The target is an AsnC/Lrp transcription regulator ligand-binding domain protein from Rhizobiaceae: MKPIFVQLQCAPGKTYEVADEIYRKEIVSEMYSTSGDYDLLLKVYVEEGQDIGKFINDNIATVPGISRSLTTLTFNAF

The starting binder is a 122-residue nanobody, numbered sequentially rather than by an antibody scheme: QVQLQESGGGLVQPGGSLRLSCAASGFTFSNAVMYWVRQAPGEGREWVSVIQDDGGSIYYADSVKGRFTIARDNVKNTLYLLMDSLKSDDTAVYYCAATDFDRDTYNFESHWGQGTQVTVSS

The two are predicted to dock like this:
């Protein structure tokens, strides 16, 4: 399993609702509110060979209240 | 350029029905998560319904569950909302929205139409 990181910018006033919905899906290992251009940072473990695009589209992009995202892939743990 | 154009709004009596349509262009419709969002005067936006890119998972707000049906036609690039048993509380501007998913970066961004007015009154 390798982590990916997803940052979410939420619609005004929607950050806690988005966070609660994602929390209830039980799909992230860690989730933080953040300063800057984004409102939430997600750490998600993905399996070898998993379709990352389908995972994000099915589980994250479907959550109401998200304006945009930034996904960061990882390749090696040190 | 992403374009979303809603139609089918209007004036209807309580208990009536309407079908909203949203014509989409400027992105790969079959890759997008689609939404209906409404906003009543003086209120915030409410996400009414969400449908996955392949139609596999559907969400409804509790306020409309059992009365509204979302559907998509990926051949015609059109999103639908069938509204039954309409109530005065359903009066709002209804927006079509899309989460435009980039399969190369796994990033997405939301886009919105201009809205169509639905008015439920006797």
């Amino acid at each position: 399993m390798k982590p990916i990181f997803v940052q979410l910018q939420c619609a005004p006033g929607k950050t806690y609702e988005v966070a609660d919905e994602i929390y209830r899906k039980e799909i992230v290992s860690e989730m933080y509110s953040t300063s800057g251009d984004y409102d939430l940072l997600l750490k998600v473990y993905v399996e070898e060979g998993q379709d990352i695009g389908k995972f994000i589209n099915d589980n994250i992009a479907t959550v109401p209240g998200i304006s945009r995202s930034l996904t960061t892939l990882t390749f090696n743990a040190f | 350029q992403v374009q979303l154009q809603e139609s089918g709004g209007g004036l209807v009596q309580p208990g009536g029905s309407l079908r909203l349509s949203c014509a989409a262009s400027g992105f790969t419709f079959s890759n997008a998560v689609m939404y209906w969002v409404r906003q009543a005067p003086g209120e915030g936006r409410e996400w009414v319904s969400v449908i996955q890119d392949d139609g596999g998972s559907i969400y409804y707000a509790d306020s409309v569950k059992g009365r509204f049906t979302i559907a998509r036609d990926n051949v015609k690039n059109t999103l639908y909302l069938l509204m039954d048993s309409l109530k005065s509380d359903d009066t709002a501007v209804y927006y079509c929205a899309a989460t435009d998913f980039d399969r190369d970066t796994y990033n997405f961004e939301s886009h919105w139409g201009q809205g169509t007015q639905v008015t439920v009154s006797s």

The site runs from a target helix (I52 to A61) through a loop (T62 to I66) into a strand (S67 to T71). The binder's CDR3 pairs with the strand and lays F101, Y106 and F108 against the helix, while CDR1, CDR2 and framework W47 cover the helix end and the loop. All structures and binding effects here are computed, not measured.

The first design makes V50P/S57I in CDR2, where V50 rests against target T62 and S57 has no stable contact. It is predicted to strengthen binding and becomes the template, the running best on which further edits are made. P50 only grazes target T62, but binder Y35 and I58 now meet that residue as binder Q52 withdraws. Local repacking may explain the gain, though neither edit is tested alone.

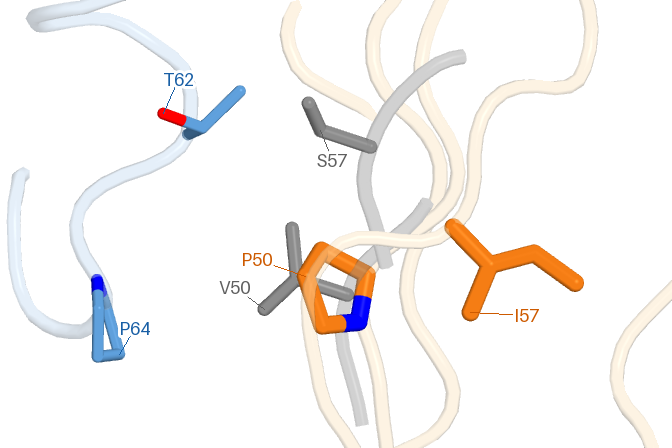
V50P/S57I near target T62 and P64, with old side chains gray, new ones orange and target residues blue. The close-ups each come from a single predicted structure, whose polar contacts are dashed; some don't hold up in repeat predictions, and the text doesn't count them.

In Y35H/Y106F, the original Y35 hydrogen-bonds to the backbone of target A61 and T62, and Y106 covers target I52, G53, I56, T71 and L73. Predicted binding is about unchanged, and the template stays. F106 keeps all those contacts, suggesting the hydroxyl is dispensable. H35 loses the hydrogen bonds but still touches target T62.

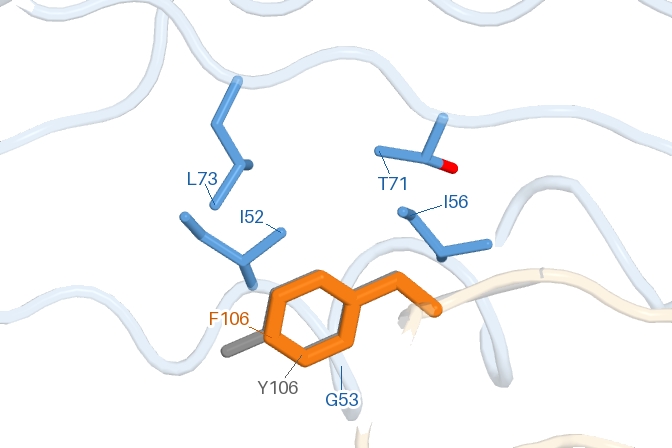
Y106F with target I52, G53, I56, T71 and L73.

F101Y adds a hydroxyl to a CDR3 ring lying on target G53, I56 and N57. The design underperforms in silico. Y101 loses target I56, perhaps because the ring shifts to keep its polar tip off that hydrophobic surface.

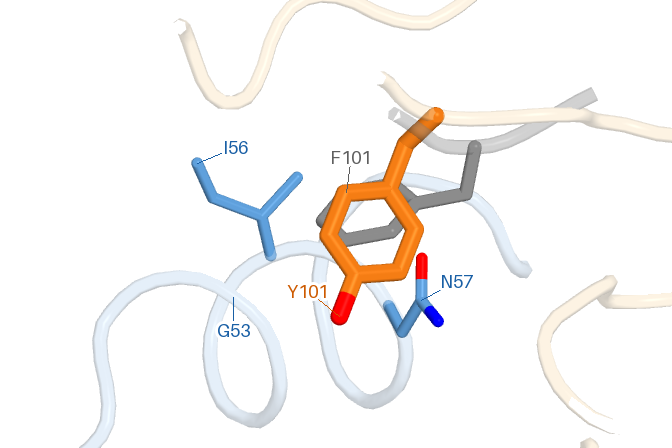
F101Y with target G53, I56 and N57.

F108R replaces the CDR3 ring seated among target I56, I60, A61, I66 and S69. This is expected to reduce affinity sharply. Backbone pairing with target S69 survives, but of the packing partners only A61 remains. A flexible, charged side chain probably suits this hydrophobic pocket poorly.

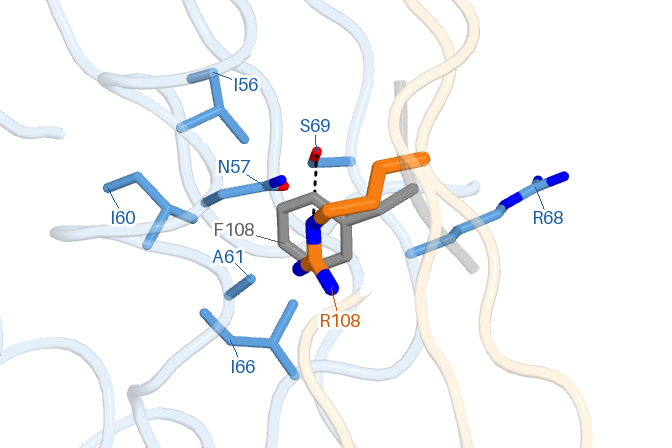
F108R with target I56, I60, A61, I66 and S69.

E109N removes the charge from a CDR3 residue resting against target R68. The design ties with the template in silico and is not kept. N109 makes the same contact, so charge attraction seems to contribute little here.

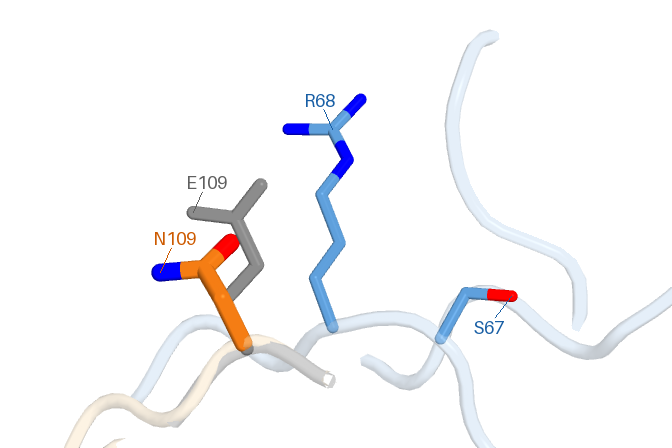
E109N beside target S67 and R68.

V33S/D53F changes a CDR1 valine touching target A61 and T62, and a CDR2 aspartate that hydrogen-bonds to target N57 near the like-charged D58. The pair is predicted to weaken binding greatly. Both new residues only skim the target. Lost packing, the lost hydrogen bond or both could be responsible.

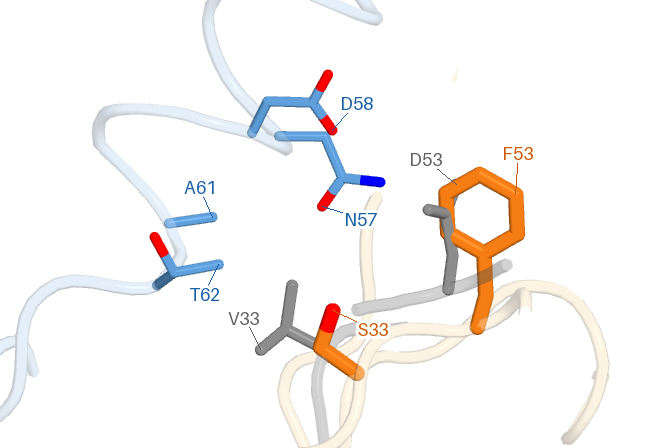
V33S/D53F with target N57, D58, A61 and T62.

In Q52S/R103Y, the CDR2 glutamine only brushes target D58 and T62, and the CDR3 arginine has no lasting contact. This design outperforms the template in silico and replaces it. S52 stays marginal, while Y103 lies on target G53 and N57 and hydrogen-bonds to the latter. Binder I57 also reaches target D58. Wider coverage of the helix is a plausible cause, though the edits' contributions cannot be separated.

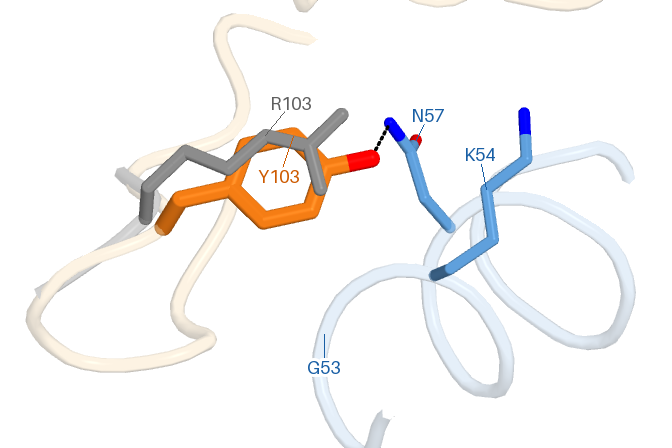
R103Y with target G53, K54 and N57.

F101N/E109T exchanges the ring on target G53, I56 and N57 and the glutamate against target R68. A large reduction in affinity is expected. T109 retains its contact, whereas N101 scarcely reaches target N57, making the missing ring the likelier cause.

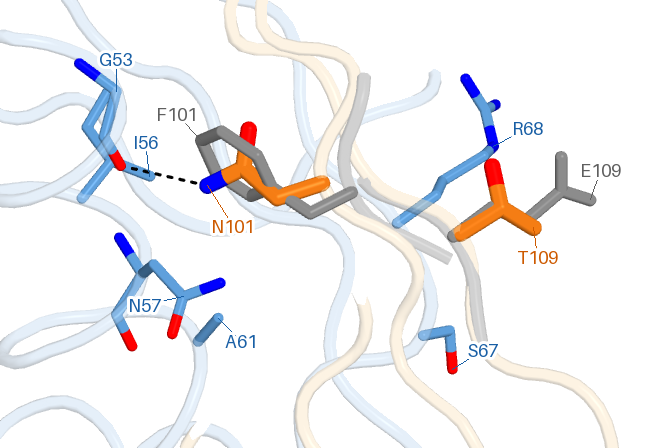
F101N/E109T with target G53, I56, N57 and R68.

V33T/P50I alters the valine on target A61 and T62 and the proline just touching T62. Predicted affinity holds about level, and the template stands. T33 loses target A61 while I50 gains target P64, so the effects may cancel.

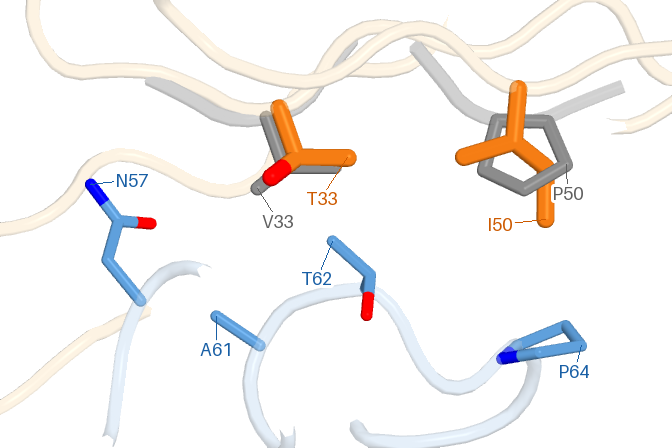
V33T/P50I with target N57, A61, T62 and P64.

Y35F/Y106V edits both tyrosines again. Y35 now hydrogen-bonds to the backbone of target A61 and V63 and touches P64, while Y106 spans the target patch from I52 to L73. The design performs comparably in silico and is not adopted. F35 lies against target T62, V63 and P64, and V106 keeps all its partners except L73. Nonpolar packing may compensate for the missing hydrogen bonds.

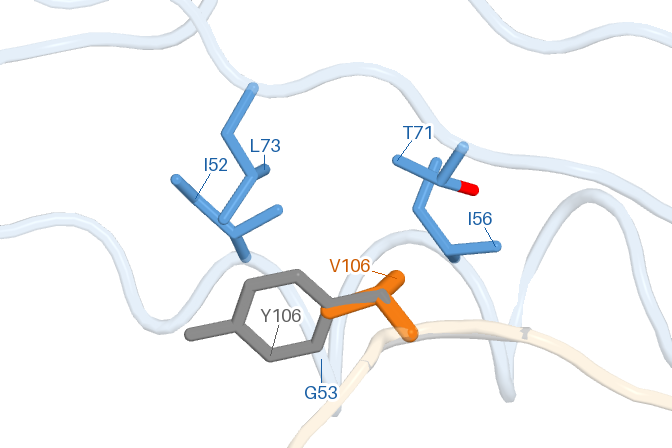
Y106V with target I52, G53, I56, T71 and L73.

V33T alone swaps a methyl for a hydroxyl against target A61 and T62. It is predicted to diminish binding. The contacts persist and do not explain the loss, although burying a hydroxyl may be costly. P50I may have offset that cost in the earlier pair.

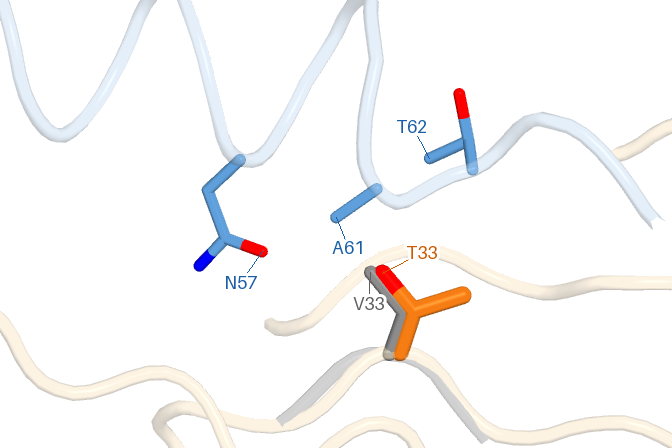
V33T with target N57, A61 and T62.

F108W enlarges the ring in the pocket lined by target I56, I60, A61 and I66. It underperforms the template in silico. W108 keeps every contact and adds target L8, so lost contacts are not the explanation. The larger ring may crowd the pocket.

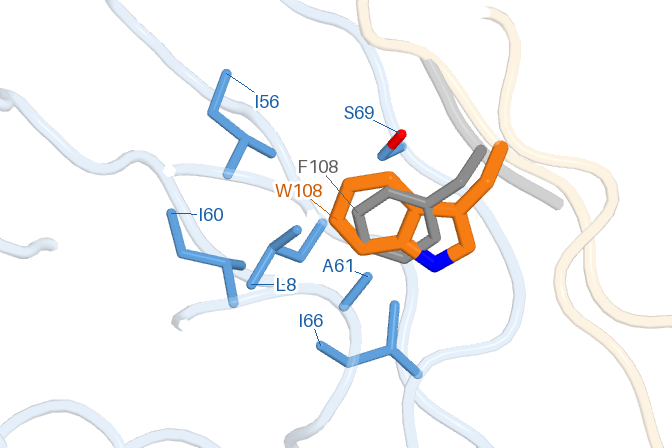
F108W with target L8, I56, I60, A61, I66 and S69.

S110R lengthens a CDR3 residue that hydrogen-bonds to the backbone of target I66 and S67. The edit is expected to reduce affinity. Those bonds remain, but binder W47 loses target K14 and G65, suggesting that the bulky arginine shifts how the framework sits.

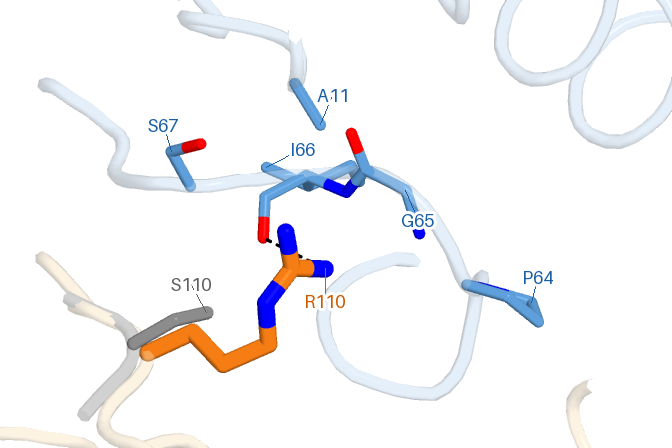
S110R with target A11, P64, G65, I66 and S67.

D53F/Y106A removes an aspartate that now forms a salt bridge with target K54 as well as its bond to N57, and truncates the tyrosine spanning helix and strand. Binding is predicted to weaken severely. F53 merely leans on target N57, and A106 gives up target I52, G53 and L73. Both losses may matter.

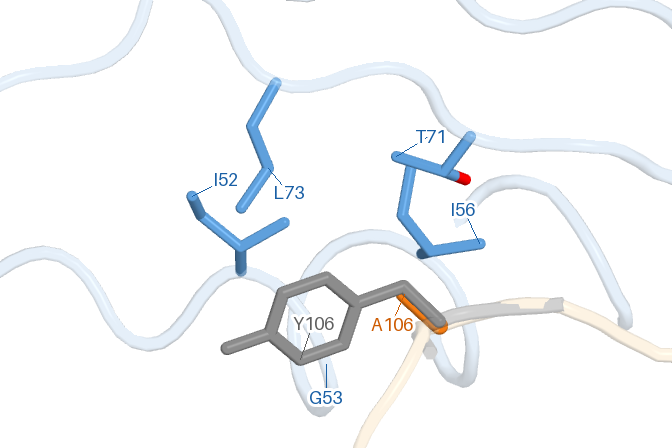
Y106A with target I52, G53, I56, T71 and L73.

Y35A/Y103L replaces the ring engaging target A61, V63 and P64 and the ring on target G53 and N57. The design underperforms by a wide margin in silico. Neither new side chain holds a contact, probably for lack of reach, and binder D53 loses its bond to target N57.

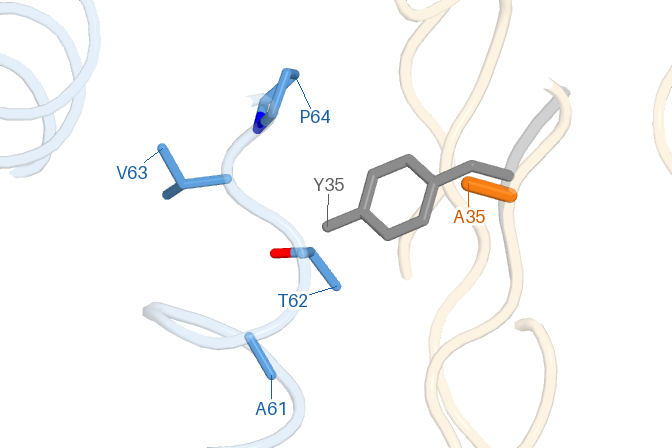
Y35A with target A61, T62, V63 and P64.

T99N changes a CDR3 residue that only grazes target A61. It is predicted to boost binding, and this design becomes the template. N99 hydrogen-bonds to the backbone of target A61, and binder Y35 regains target T62, although binder F108 loses target I56. The longer amide probably reaches a carbonyl at the helix end that threonine cannot.

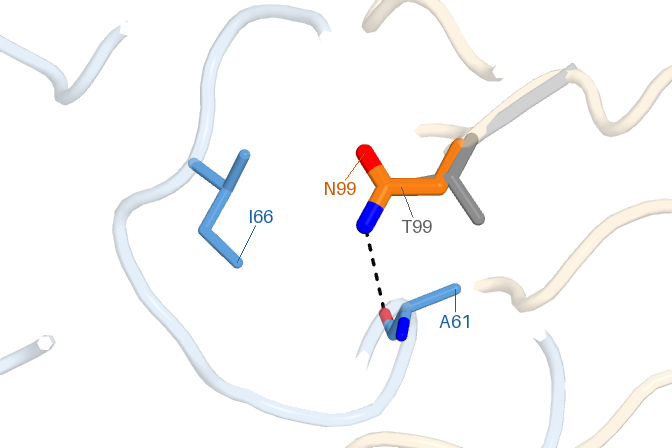
T99N with target A61 and I66.

I57K/S110D puts charges where I57 touches target D58 and S110 pairs with target S67. No clear change in affinity is expected, so the template remains. K57 touches target D58 without forming a salt bridge, and D110 preserves the backbone pairing, which may be why little changes overall even though binder Y103 loses target N57.

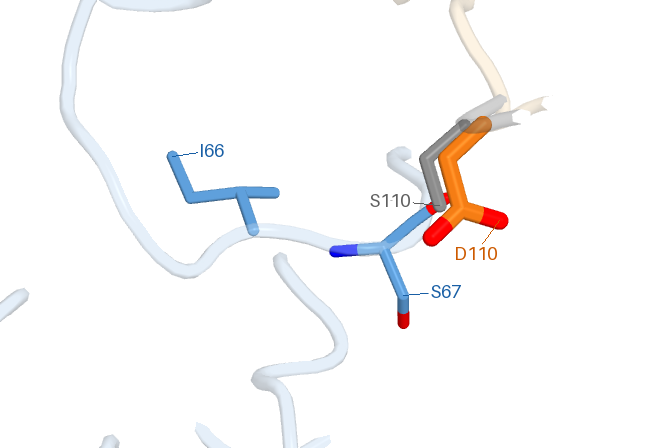
S110D beside target I66 and S67.

Y103L/Y106E replaces the tyrosine on target G53 and N57 and the one on target I52, G53, T71 and L73. Together the edits are predicted to diminish binding greatly. L103 disengages, while E106 gains a hydrogen bond to the backbone of target G53 but abandons I52 and L73. That bond seems a poor trade for the packing lost at both positions.

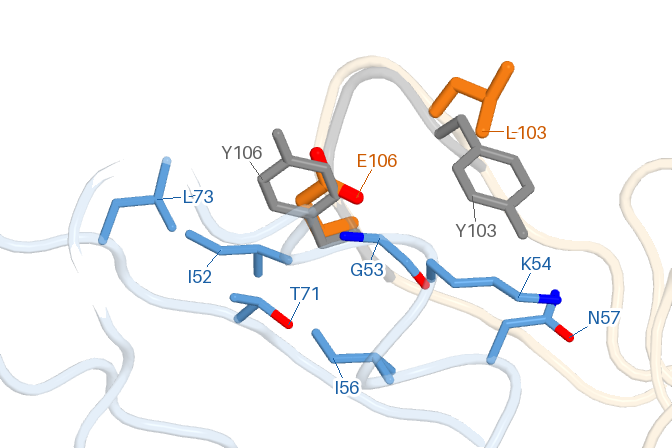
Y103L/Y106E with target I52, G53, N57, T71 and L73.

The best design overall carries V50P/Q52S/S57I/T99N/R103Y, far outperforms the start in silico and has a confidently predicted interface: QVQLQESGGGLVQPGGSLRLSCAASGFTFSNAVMYWVRQAPGEGREWVSPISDDGGIIYYADSVKGRFTIARDNVKNTLYLLMDSLKSDDTAVYYCAANDFDYDTYNFESHWGQGTQVTVSS

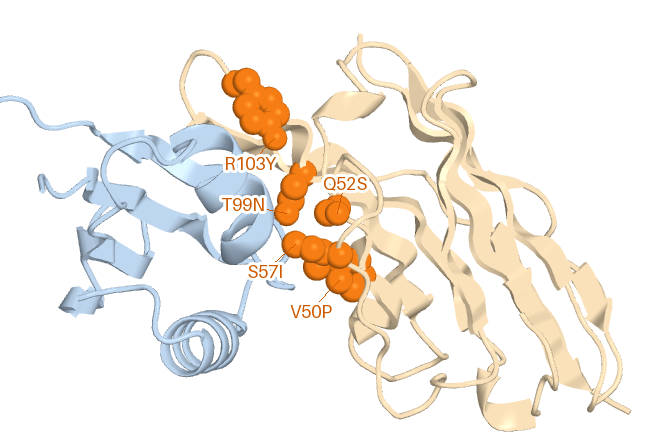
The final complex, with the target pale blue, the binder pale orange and side chains that differ from the start as orange spheres.

The predictions favor a binder whose CDR3 pairs with the target strand while setting hydrophobic side chains against the helix. Phenylalanine is preferred at binder positions 101 and 108, where even F101Y and F108W fall short. Position 106 appears to need nonpolar bulk, with tyrosine, phenylalanine and valine all accommodated. Toward the target loop, the models favor valine at binder position 33, an aromatic ring at 35 and asparagine at 99 to bond with the target backbone. Binder Y103 and D53, which engage target N57, look worth keeping, as do P50, S52 and I57, though that evidence comes only from paired edits.

Binder positions 50, 57 and 109 show some latitude, and 110 accepts aspartate in a pair. The predictions disfavor arginine at 108 or 110, polar replacements at 33 or 101, and designs that include alanine at 35, phenylalanine at 53, leucine at 103, or alanine or glutamate at 106.